The starting design is an antibody Fv that sits against the divalent-cation tolerance protein CutA from Actinomycetota, with loops from both chains touching the target.

Target: MTDQPDICEVVITAPDEAWLLAFTRQLVERRLAACGHHASIRSIYTWQHSIEAHQETRVALHTRAEHVPAIIETTNNQHPYEVPCVIATPIIHANPEYAQWIIDSTNDPT

Starting design: VH: QVQLVQSGAEVKKPGASVKVSCKAFGYTSLSPRVHWVRQAPGQGLEWVGWIRPLNGDTNYAQKFQGRVTMTRDTSISTAYMELSRLRSDDTAVYYCARSYDRIRSFGIWGQGTMVTVSS VL: DIQMTQSPSSVSASVGDRVTIACRASESIVIFLNWYQQRPGKAPQLLIYATSNLHSGVPSRFSGSGSGTDFTLTINSLQPEDFATYYCQQYFRNTSTFGGGTKLEIK

Predicted starting complex, target first:
């Protein structure tokens, strides 16, 4: 039986680690994500007319593809950036036990 | 540098509507939200709402729900705020503002548009 | 809506003094608080974003601190051009709220 929901990785970046940790906790508590893996990053990007460089924080969430619209909506509504990064990449293959755990952890989201 | 230039002062009667414009100069992007903030004479700053020019999404302060409409014309880099059923306590300077940096802040302000509502 | 309480409503100080202005949010806004200066007859100007980051061109005598619900703007060595009204602003969620303002009068 391979009729499992599609799973994906969702990447979100933010300026503040405490904020992003709390945001990830909210998503996990709401069962919109199974987990989030955090890292500090250095970012280079264009804003308005300038190339900018800053320290940021990054989370990689593991969840169902079907939850991505709700994660995007929540991010757009709560995120401190004007144009936040919230992107999804399909997980084309995972060890079955981990894939099932993602699915079980994201059942009946709120 | 980015500049926001607003339409000129308006004098209105109670019950009328006013439409203020905010045109962006100095870059080609209609990227982040445009916010509207008002200030009655001798009073503090009051957030009215925002519009996202790319898709027209809006969010209004609860106080202005049902009386404010924000629109944009992306072809001329211009945002609009229309306030209807004007009352004398709508007399204020109306500012448009945008973020200067990627973090939400109002680093770029228009010069303000005085709207006077009197009988 | 998140309520922003700013204190004091006015303060009188001398050139060279250290002045502190407080802002309190009705619920945690983490660090997502901005400070603005408004001189009479002018549009507001951004001083500090995200609690402690000075906006481009703002003198280093201005500083911000705090987190959660309690935030402070500090002006070290007050200058004559600093007489103005100061506002805090939260931008934590899809809406925004300003504090009531603090008028700084130079003796």
């Amino acid at each position: 039986m391979t009729d499992q929901p599609d799973i994906c990785e969702v990447v979100i970046t933010a300026p503040d680690e405490a904020w992003l940790l709390a945001f990830t906790r909210q998503l996990v508590e709401r069962r919109l994500a199974a987990c989030g893996h955090h890292a500090s990053i250095r970012s280079i990007y264009t804003w308005q007319h300038s190339i900018e460089a800053h320290q940021e924080t990054r989370v990689a969430l593991h969840t169902r593809a079907e939850h991505v619209p709700a994660i995007i909506e929540t991010t757009n509504n709560q995120h401190p950036y004007e144009v936040p990064c919230v992107i999804a990449t399909p997980i084309i293959h995972a060890n079955p036990e981990y894939a099932q755990w993602i699915i079980d952890s994201t059942n009946d989201p709120t | 540098q980015v500049q926001l230039v607003q339409s000129g002062a308006e004098v209105k009667k109670p019950g009328a509507s006013v439409k203020v414009s905010c045109k962006a100069f100095g870059y080609t992007s209609l990227s982040p939200r445009v916010h509207w903030v008002r200030q009655a004479p001798g009073q503090g700053l009051e957030w009215v709402g925002w519009i996202r020019p790319l898709n027209g999404d809006t969010n209004y302060a609860q106080k202005f729900q049902g009386r404010v409409t924000m629109t944009r014309d992306t072809s001329i880099s211009t945002a609009y705020m229309e306030l209807s059923r004007l009352r004398s306590d709508d007399t204020a300077v109306y500012y448009c503002a945008r973020s200067y940096d990627r973090i939400r802040s109002f680093g770029i302000w228009g010069q303000g548009t005085m709207v006077t509502v009197s009988s | 809506d998140i309520q922003m309480t700013q204190s004091p409503s006015s303060v009188s100080a001398s050139v060279g003094d250290r002045v502190t202005i407080a802002c309190r949010a009705s619920e945690s806004i983490v660090i997502f608080l901005n400070w603005y200066q408004q001189r009479p007859g002018k549009a507001p100007q951004l001083l500090i974003y995200a609690t402690s980051n000075l906006h481009s061109g703002v003198p280093s005598r201005f500083s911000g601190s705090g987190s959660g619900t309690d935030f402070t703007l500090t002006i070290n060595s007050l200058q004559p051009e600093d007489f103005a009204t100061y506002y805090c602003q939260q931008y934590f969620r899809n809406t925004s709220t300003f504090g009531g303002g603090t008028k700084l009068e130079i003796k």

Numbering runs sequentially along each chain. Antibody residues are labelled heavy or light, and all others are CutA's. CDR-H3 lies along the target loop from H79 to E82 and reaches the strand residues Y45, W47 and E56. CDR-H1 also meets E82, while the light chain touches D16, W19, N77, Q78 and P80. All structures and binding changes here come from computation, not measurement.

## Variant 1: heavy R104K

Heavy R104, in CDR-H3, hydrogen-bonds to the backbone of N76, H79 and Y81. With lysine there, the design is predicted to bind more tightly and becomes the current lead. Of those bonds only the one to H79 survives, but the main-chain bond to P80 holds and packing extends to E82. The slimmer side chain may fit this loop more comfortably.

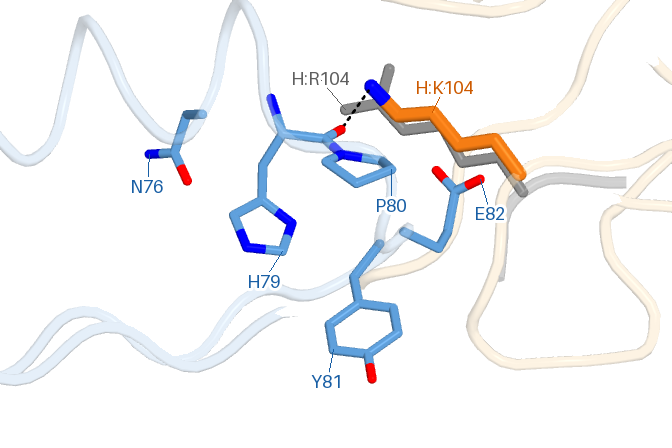
Heavy R104K (old side chain gray, new orange) beside the target's N76 and H79 to E82 (blue). The close-ups each come from a single predicted structure, whose polar contacts are dashed; the text follows the consensus of the predictions, so the two can differ.

## Variant 2: heavy R33G

In CDR-H1, heavy R33 forms a salt bridge with E82 and a hydrogen bond to the N76 backbone. The modelled interaction gets weaker with glycine. No reliable pose emerges, so losing the charge pair is only a plausible explanation.

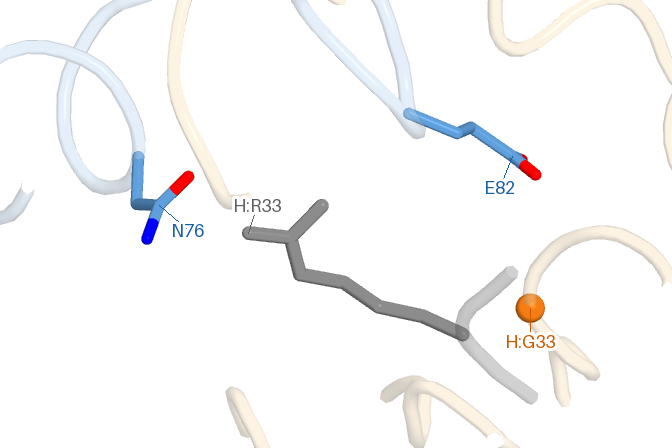
Heavy R33G near target N76 and E82.

## Variant 3: heavy R102G

Heavy R102 rests against Y45, W47 and Y81 and pairs with the acidic E56. Removing its side chain is predicted to weaken binding. Glycine retains just the main-chain bond to E82, suggesting that the aromatic packing, the salt bridge or both matter.

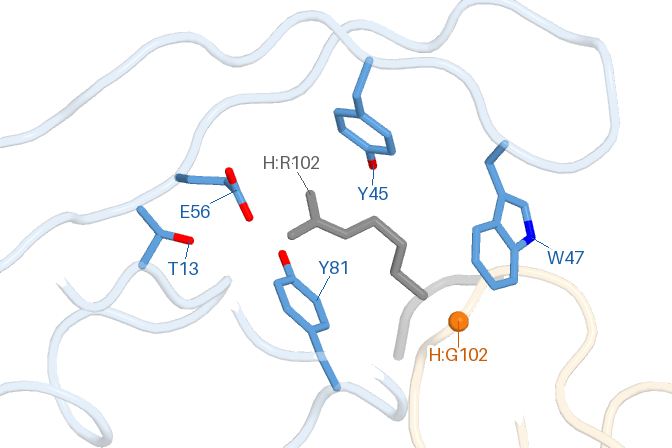
Heavy R102G among target Y45, W47, E56 and Y81.

## Variant 4: heavy Y27A + heavy K104R + light F32Y

Heavy Y27 touches H49, heavy K104 lies along H79 to E82, and light F32 contacts P15, W19 and P80. With all three mutated, the modelled interface deteriorates. Arginine regains its backbone bonds and alanine still reaches H49, but the new tyrosine loses P15. Undoing variant 1 probably contributes, though the effects cannot be separated.

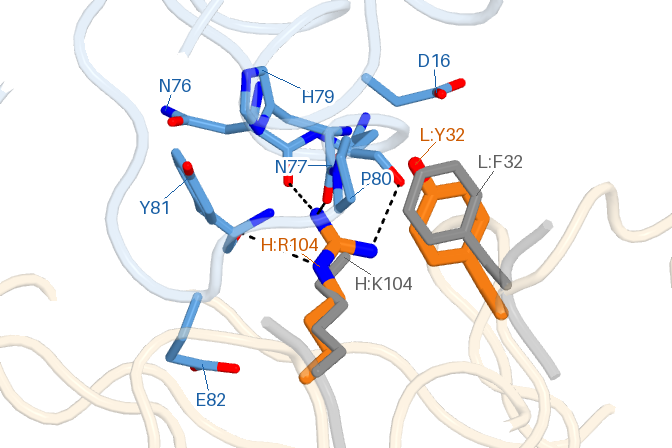
Heavy K104R + light F32Y with target D16, N76, N77 and H79 to E82.

## Variant 5: heavy P32V + light Y91H

Heavy P32 sits against W47 and E82, while light Y91 only grazes E82. The pair is predicted to strengthen binding, and both mutations are carried forward. Valine keeps the same partners and histidine makes no lasting contact, so the contacts leave the gain unexplained.

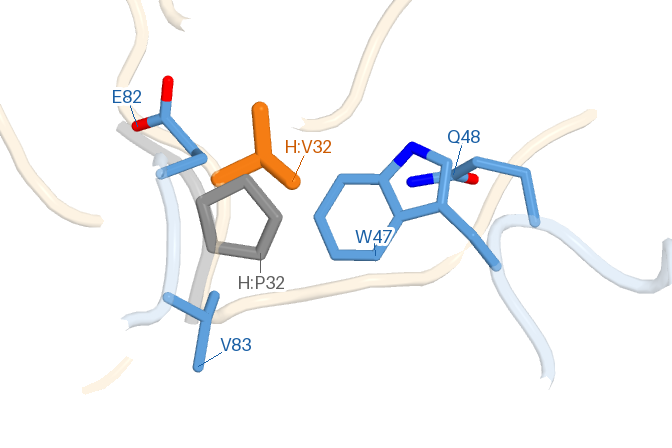
Heavy P32V beside target W47, Q48, E82 and V83.

## Variant 6: light H91D

Light H91, in CDR-L3, has no stable partner on CutA. Aspartate leaves predicted binding about the same, so histidine stays. The acid finds no partner either, which may explain the indifference.

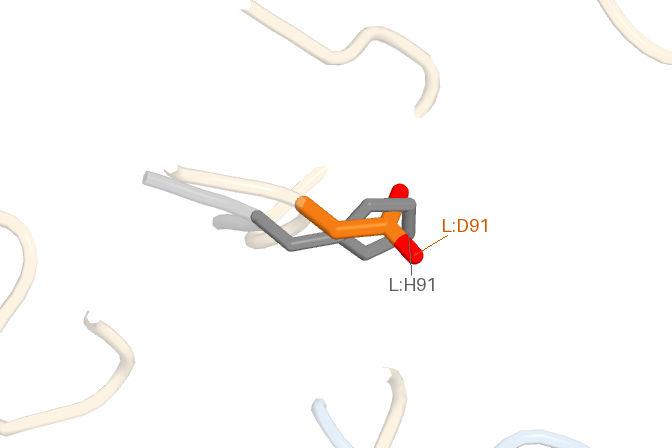
Light H91D, with no target residue close enough to draw.

## Variant 7: light V30Y

Light V30, in CDR-L1, touches W19 on a target helix. The modelled interface improves with tyrosine, which joins the current lead. Its ring spans A18, W19 and A22, probably burying more of the helix's nonpolar face.

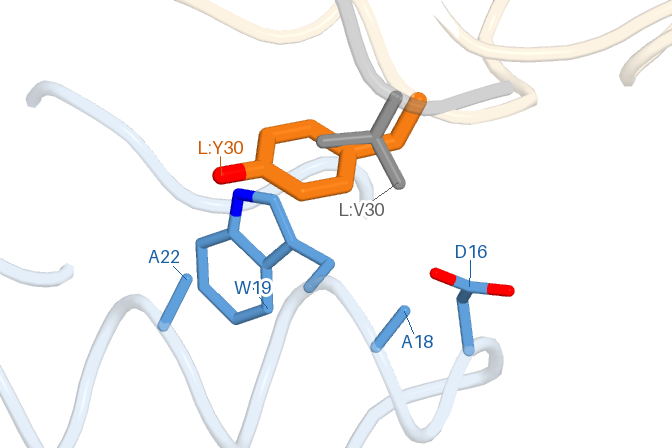
Light V30Y alongside target A18, W19 and A22.

## Variant 8: heavy T28I + heavy S31A + heavy D101Y

Heavy T28 has no persistent contact, heavy S31 skims E82 and V83, and heavy D101 brushes W47. The modelled interaction gets stronger, and all three mutations are kept. Isoleucine now just reaches Q48, while the other contacts remain faint. These small differences reveal neither the cause nor the mutation responsible.

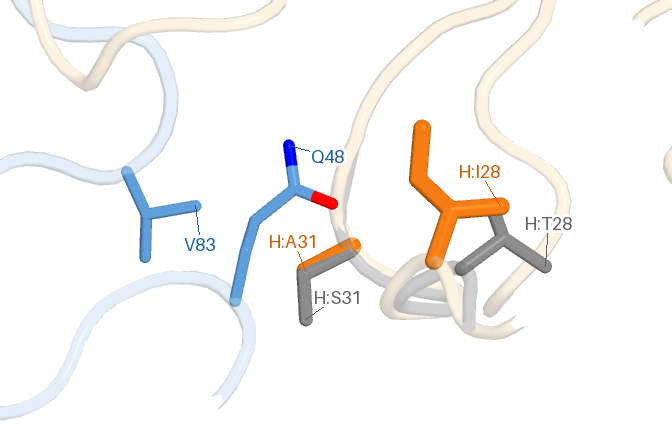
Heavy T28I + heavy S31A near target Q48 and V83.

## Variant 9: heavy R33K + heavy R102Y + light N94Q

Heavy R33 and heavy R102 pair with E82 and E56 respectively, and light N94 hydrogen-bonds to N77. This variant is predicted to bind more weakly than the current lead. Tyrosine preserves the aromatic packing and adds V83, but both salt bridges vanish, as does the main-chain bond to N77. Those polar losses likely outweigh the new contact.

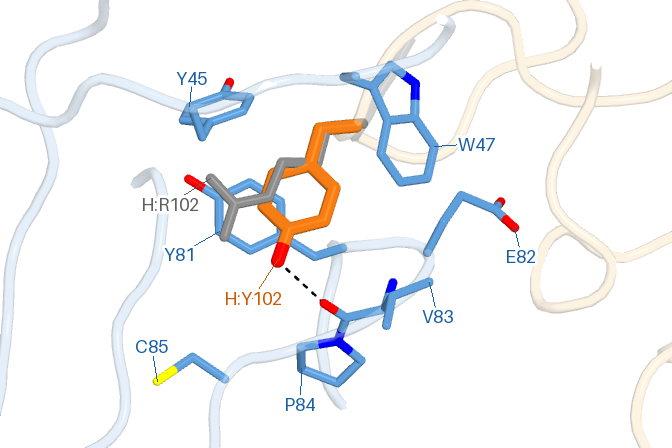
Heavy R102Y amid target Y45, W47, Y81, E82 and V83.

## Variant 10: heavy K104F

Heavy K104 donates a hydrogen bond to the H79 backbone and leans on P80, Y81 and E82. Phenylalanine is predicted to weaken binding. The ring has the same packing partners but cannot bond to H79, so this site seems to want a polar tip.

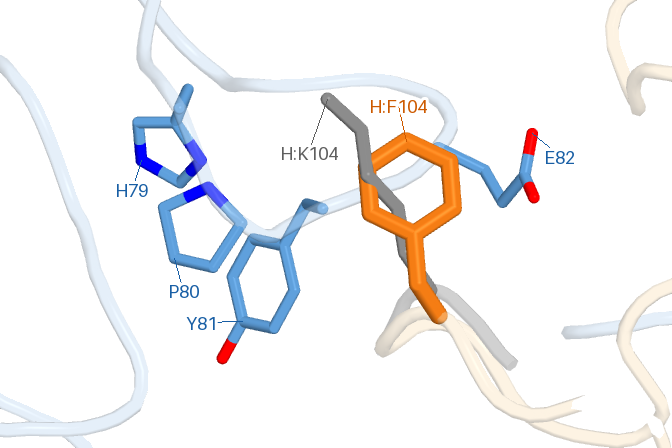
Heavy K104F against target H79 to E82.

## Variant 11: light Y30W

Light Y30 covers A18, W19 and A22. With tryptophan, the modelled interaction is essentially unchanged, and tyrosine remains. The larger ring meets the same residues, suggesting that either aromatic is enough for this patch.

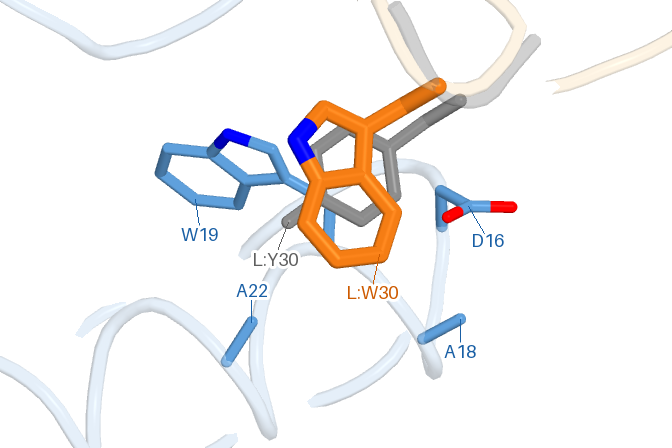
Light Y30W next to target A18, W19 and A22.

## Variant 12: heavy R33S + heavy Y100N + light F32I

Heavy R33 pairs with E82, heavy Y100 makes backbone hydrogen bonds to W47 and Q48, and light F32 contacts P15, D16, W19 and P80. Here the modelled interface deteriorates sharply. Serine loses the salt bridge, asparagine merely grazes W47, and isoleucine lets go of P15 and D16. Losses across several loops probably add up.

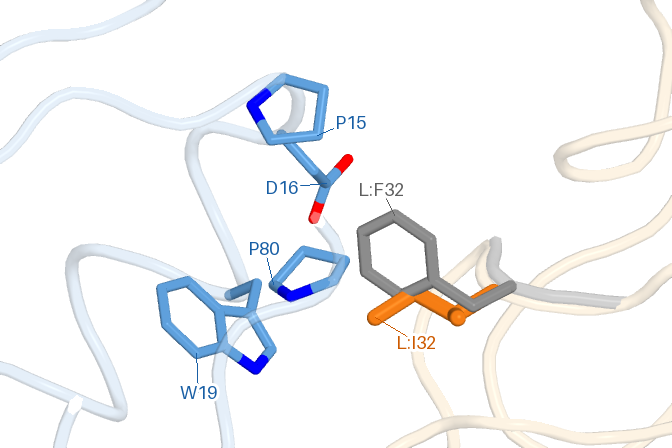
Light F32I with target P15, D16, W19 and P80.

## Variant 13: heavy V32I

Heavy V32 nestles against W47 and E82. The isoleucine variant is predicted to bind about as tightly, so valine is retained. The longer side chain also reaches Q48, apparently to little effect.

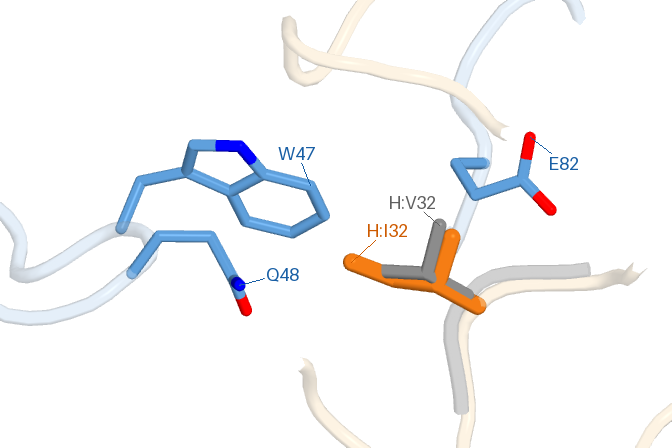
Heavy V32I beside target W47, Q48 and E82.

## Variant 14: heavy R102V + light Y30L

Heavy R102 engages Y45, W47, Y81 and E56, while light Y30 lies across A18, W19 and A22. Together the mutations are predicted to weaken binding greatly. Valine still touches the aromatics but cannot pair with E56, and leucine keeps only W19. Eroding separate patches at once may explain the size of the drop.

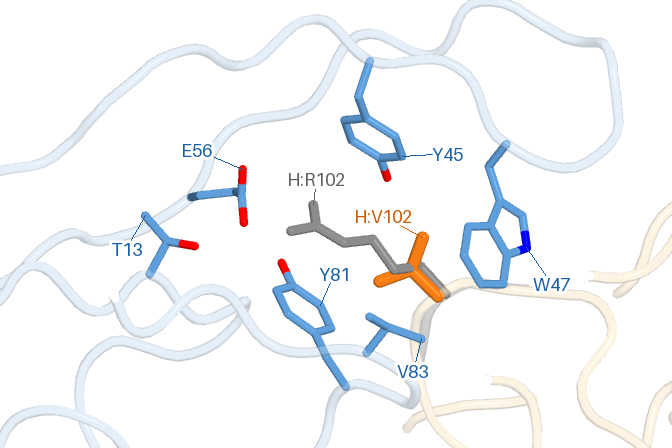
Heavy R102V among target Y45, W47, E56 and Y81.

## Variant 15: heavy Y100V

Heavy Y100 bonds through its backbone to W47 and Q48. The modelled interaction holds steady with valine, which is not adopted. The W47 bond persists, the Q48 bond goes, and heavy R52 gains one to the E82 backbone. The ring itself appears dispensable.

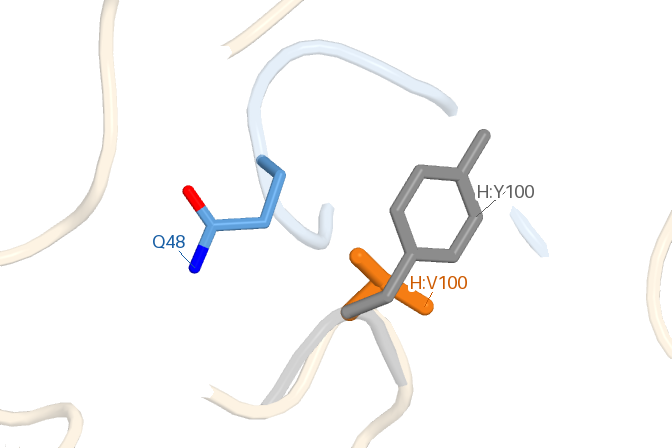
Heavy Y100V near target Q48.

## Variant 16: light F32V

Light F32 bridges P15, D16, W19 and P80. When it shrinks to valine, the modelled interaction gets weaker. Valine reaches only P80, and light F92 loses its own contact with that proline. The ring probably both fills the space and supports its neighbor.

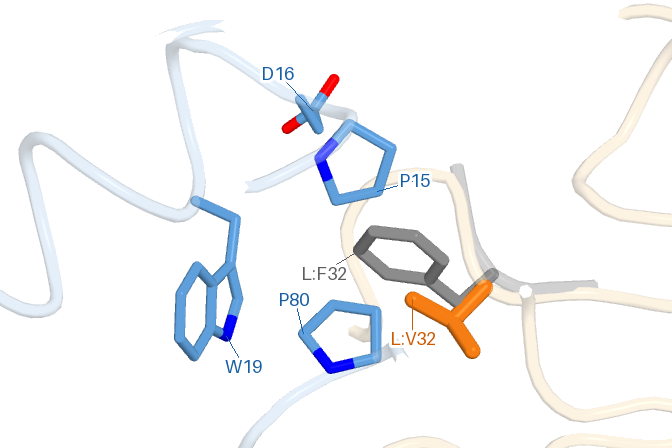
Light F32V with target P15, D16, W19 and P80.

## Variant 17: heavy Y100V + light F92L

Heavy Y100 bonds to W47 and Q48, and light F92 rests on W19 and P80. Predicted binding hardly moves, and the current lead stands. Valine behaves as in variant 15, while leucine only skims W19 and Q78 to P80, suggesting that light F92 plays a secondary role.

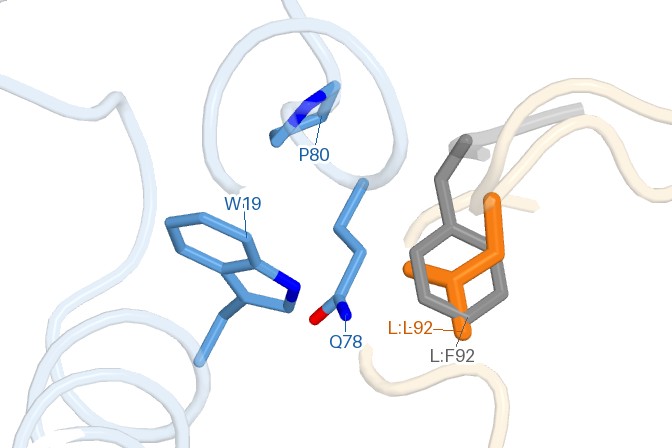
Light F92L near target W19, Q78 and P80.

## Variant 18: heavy Y27P + light N94E

Heavy Y27 touches Q48 and H49, and light N94 bonds to N77 through both backbone and side chain. The combination is predicted to bind more weakly. Proline gives up Q48 and glutamate loses the side-chain bond to N77. Either could be responsible.

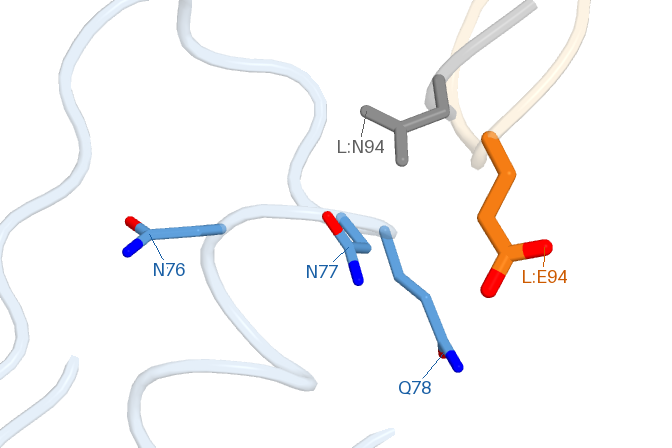
Light N94E beside target N76, N77 and Q78.

## What CutA asks of a binder

Variant 8 is the best design overall, predicted to bind far more tightly than the start. It carries heavy T28I + S31A + P32V + D101Y + R104K and light V30Y + Y91H.

Final design: VH: QVQLVQSGAEVKKPGASVKVSCKAFGYISLAVRVHWVRQAPGQGLEWVGWIRPLNGDTNYAQKFQGRVTMTRDTSISTAYMELSRLRSDDTAVYYCARSYYRIKSFGIWGQGTMVTVSS VL: DIQMTQSPSSVSASVGDRVTIACRASESIYIFLNWYQQRPGKAPQLLIYATSNLHSGVPSRFSGSGSGTDFTLTINSLQPEDFATYYCQQHFRNTSTFGGGTKLEIK

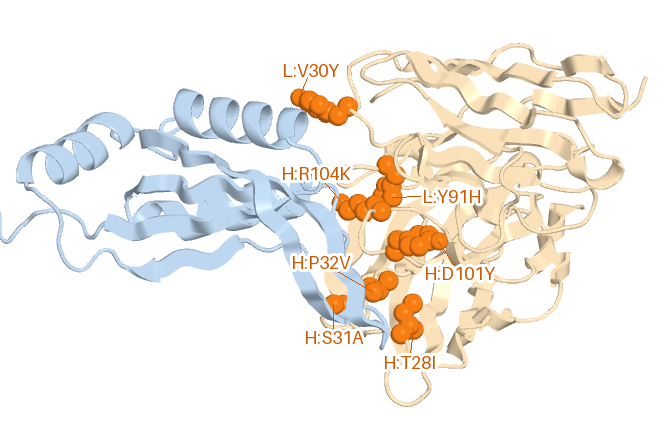
The final complex, with CutA pale blue, the antibody pale orange and side chains that differ from the start as orange spheres.

The predictions favor arginines at heavy 33 and heavy 102, paired with E82 and E56, and a lysine at heavy 104 that bonds to the H79 backbone. They also favor aromatic rings around W19: tyrosine or tryptophan at light 30, and phenylalanine at light 32. Asparagine at light 94 appears to suit N77, though it changes only alongside other mutations.

There is more freedom at heavy 32, which takes valine or isoleucine, and at heavy 100, light 91 and light 92. The changes the predictions advise against are breaking the salt bridges, shrinking the CDR-L1 rings, and putting arginine or phenylalanine at heavy 104.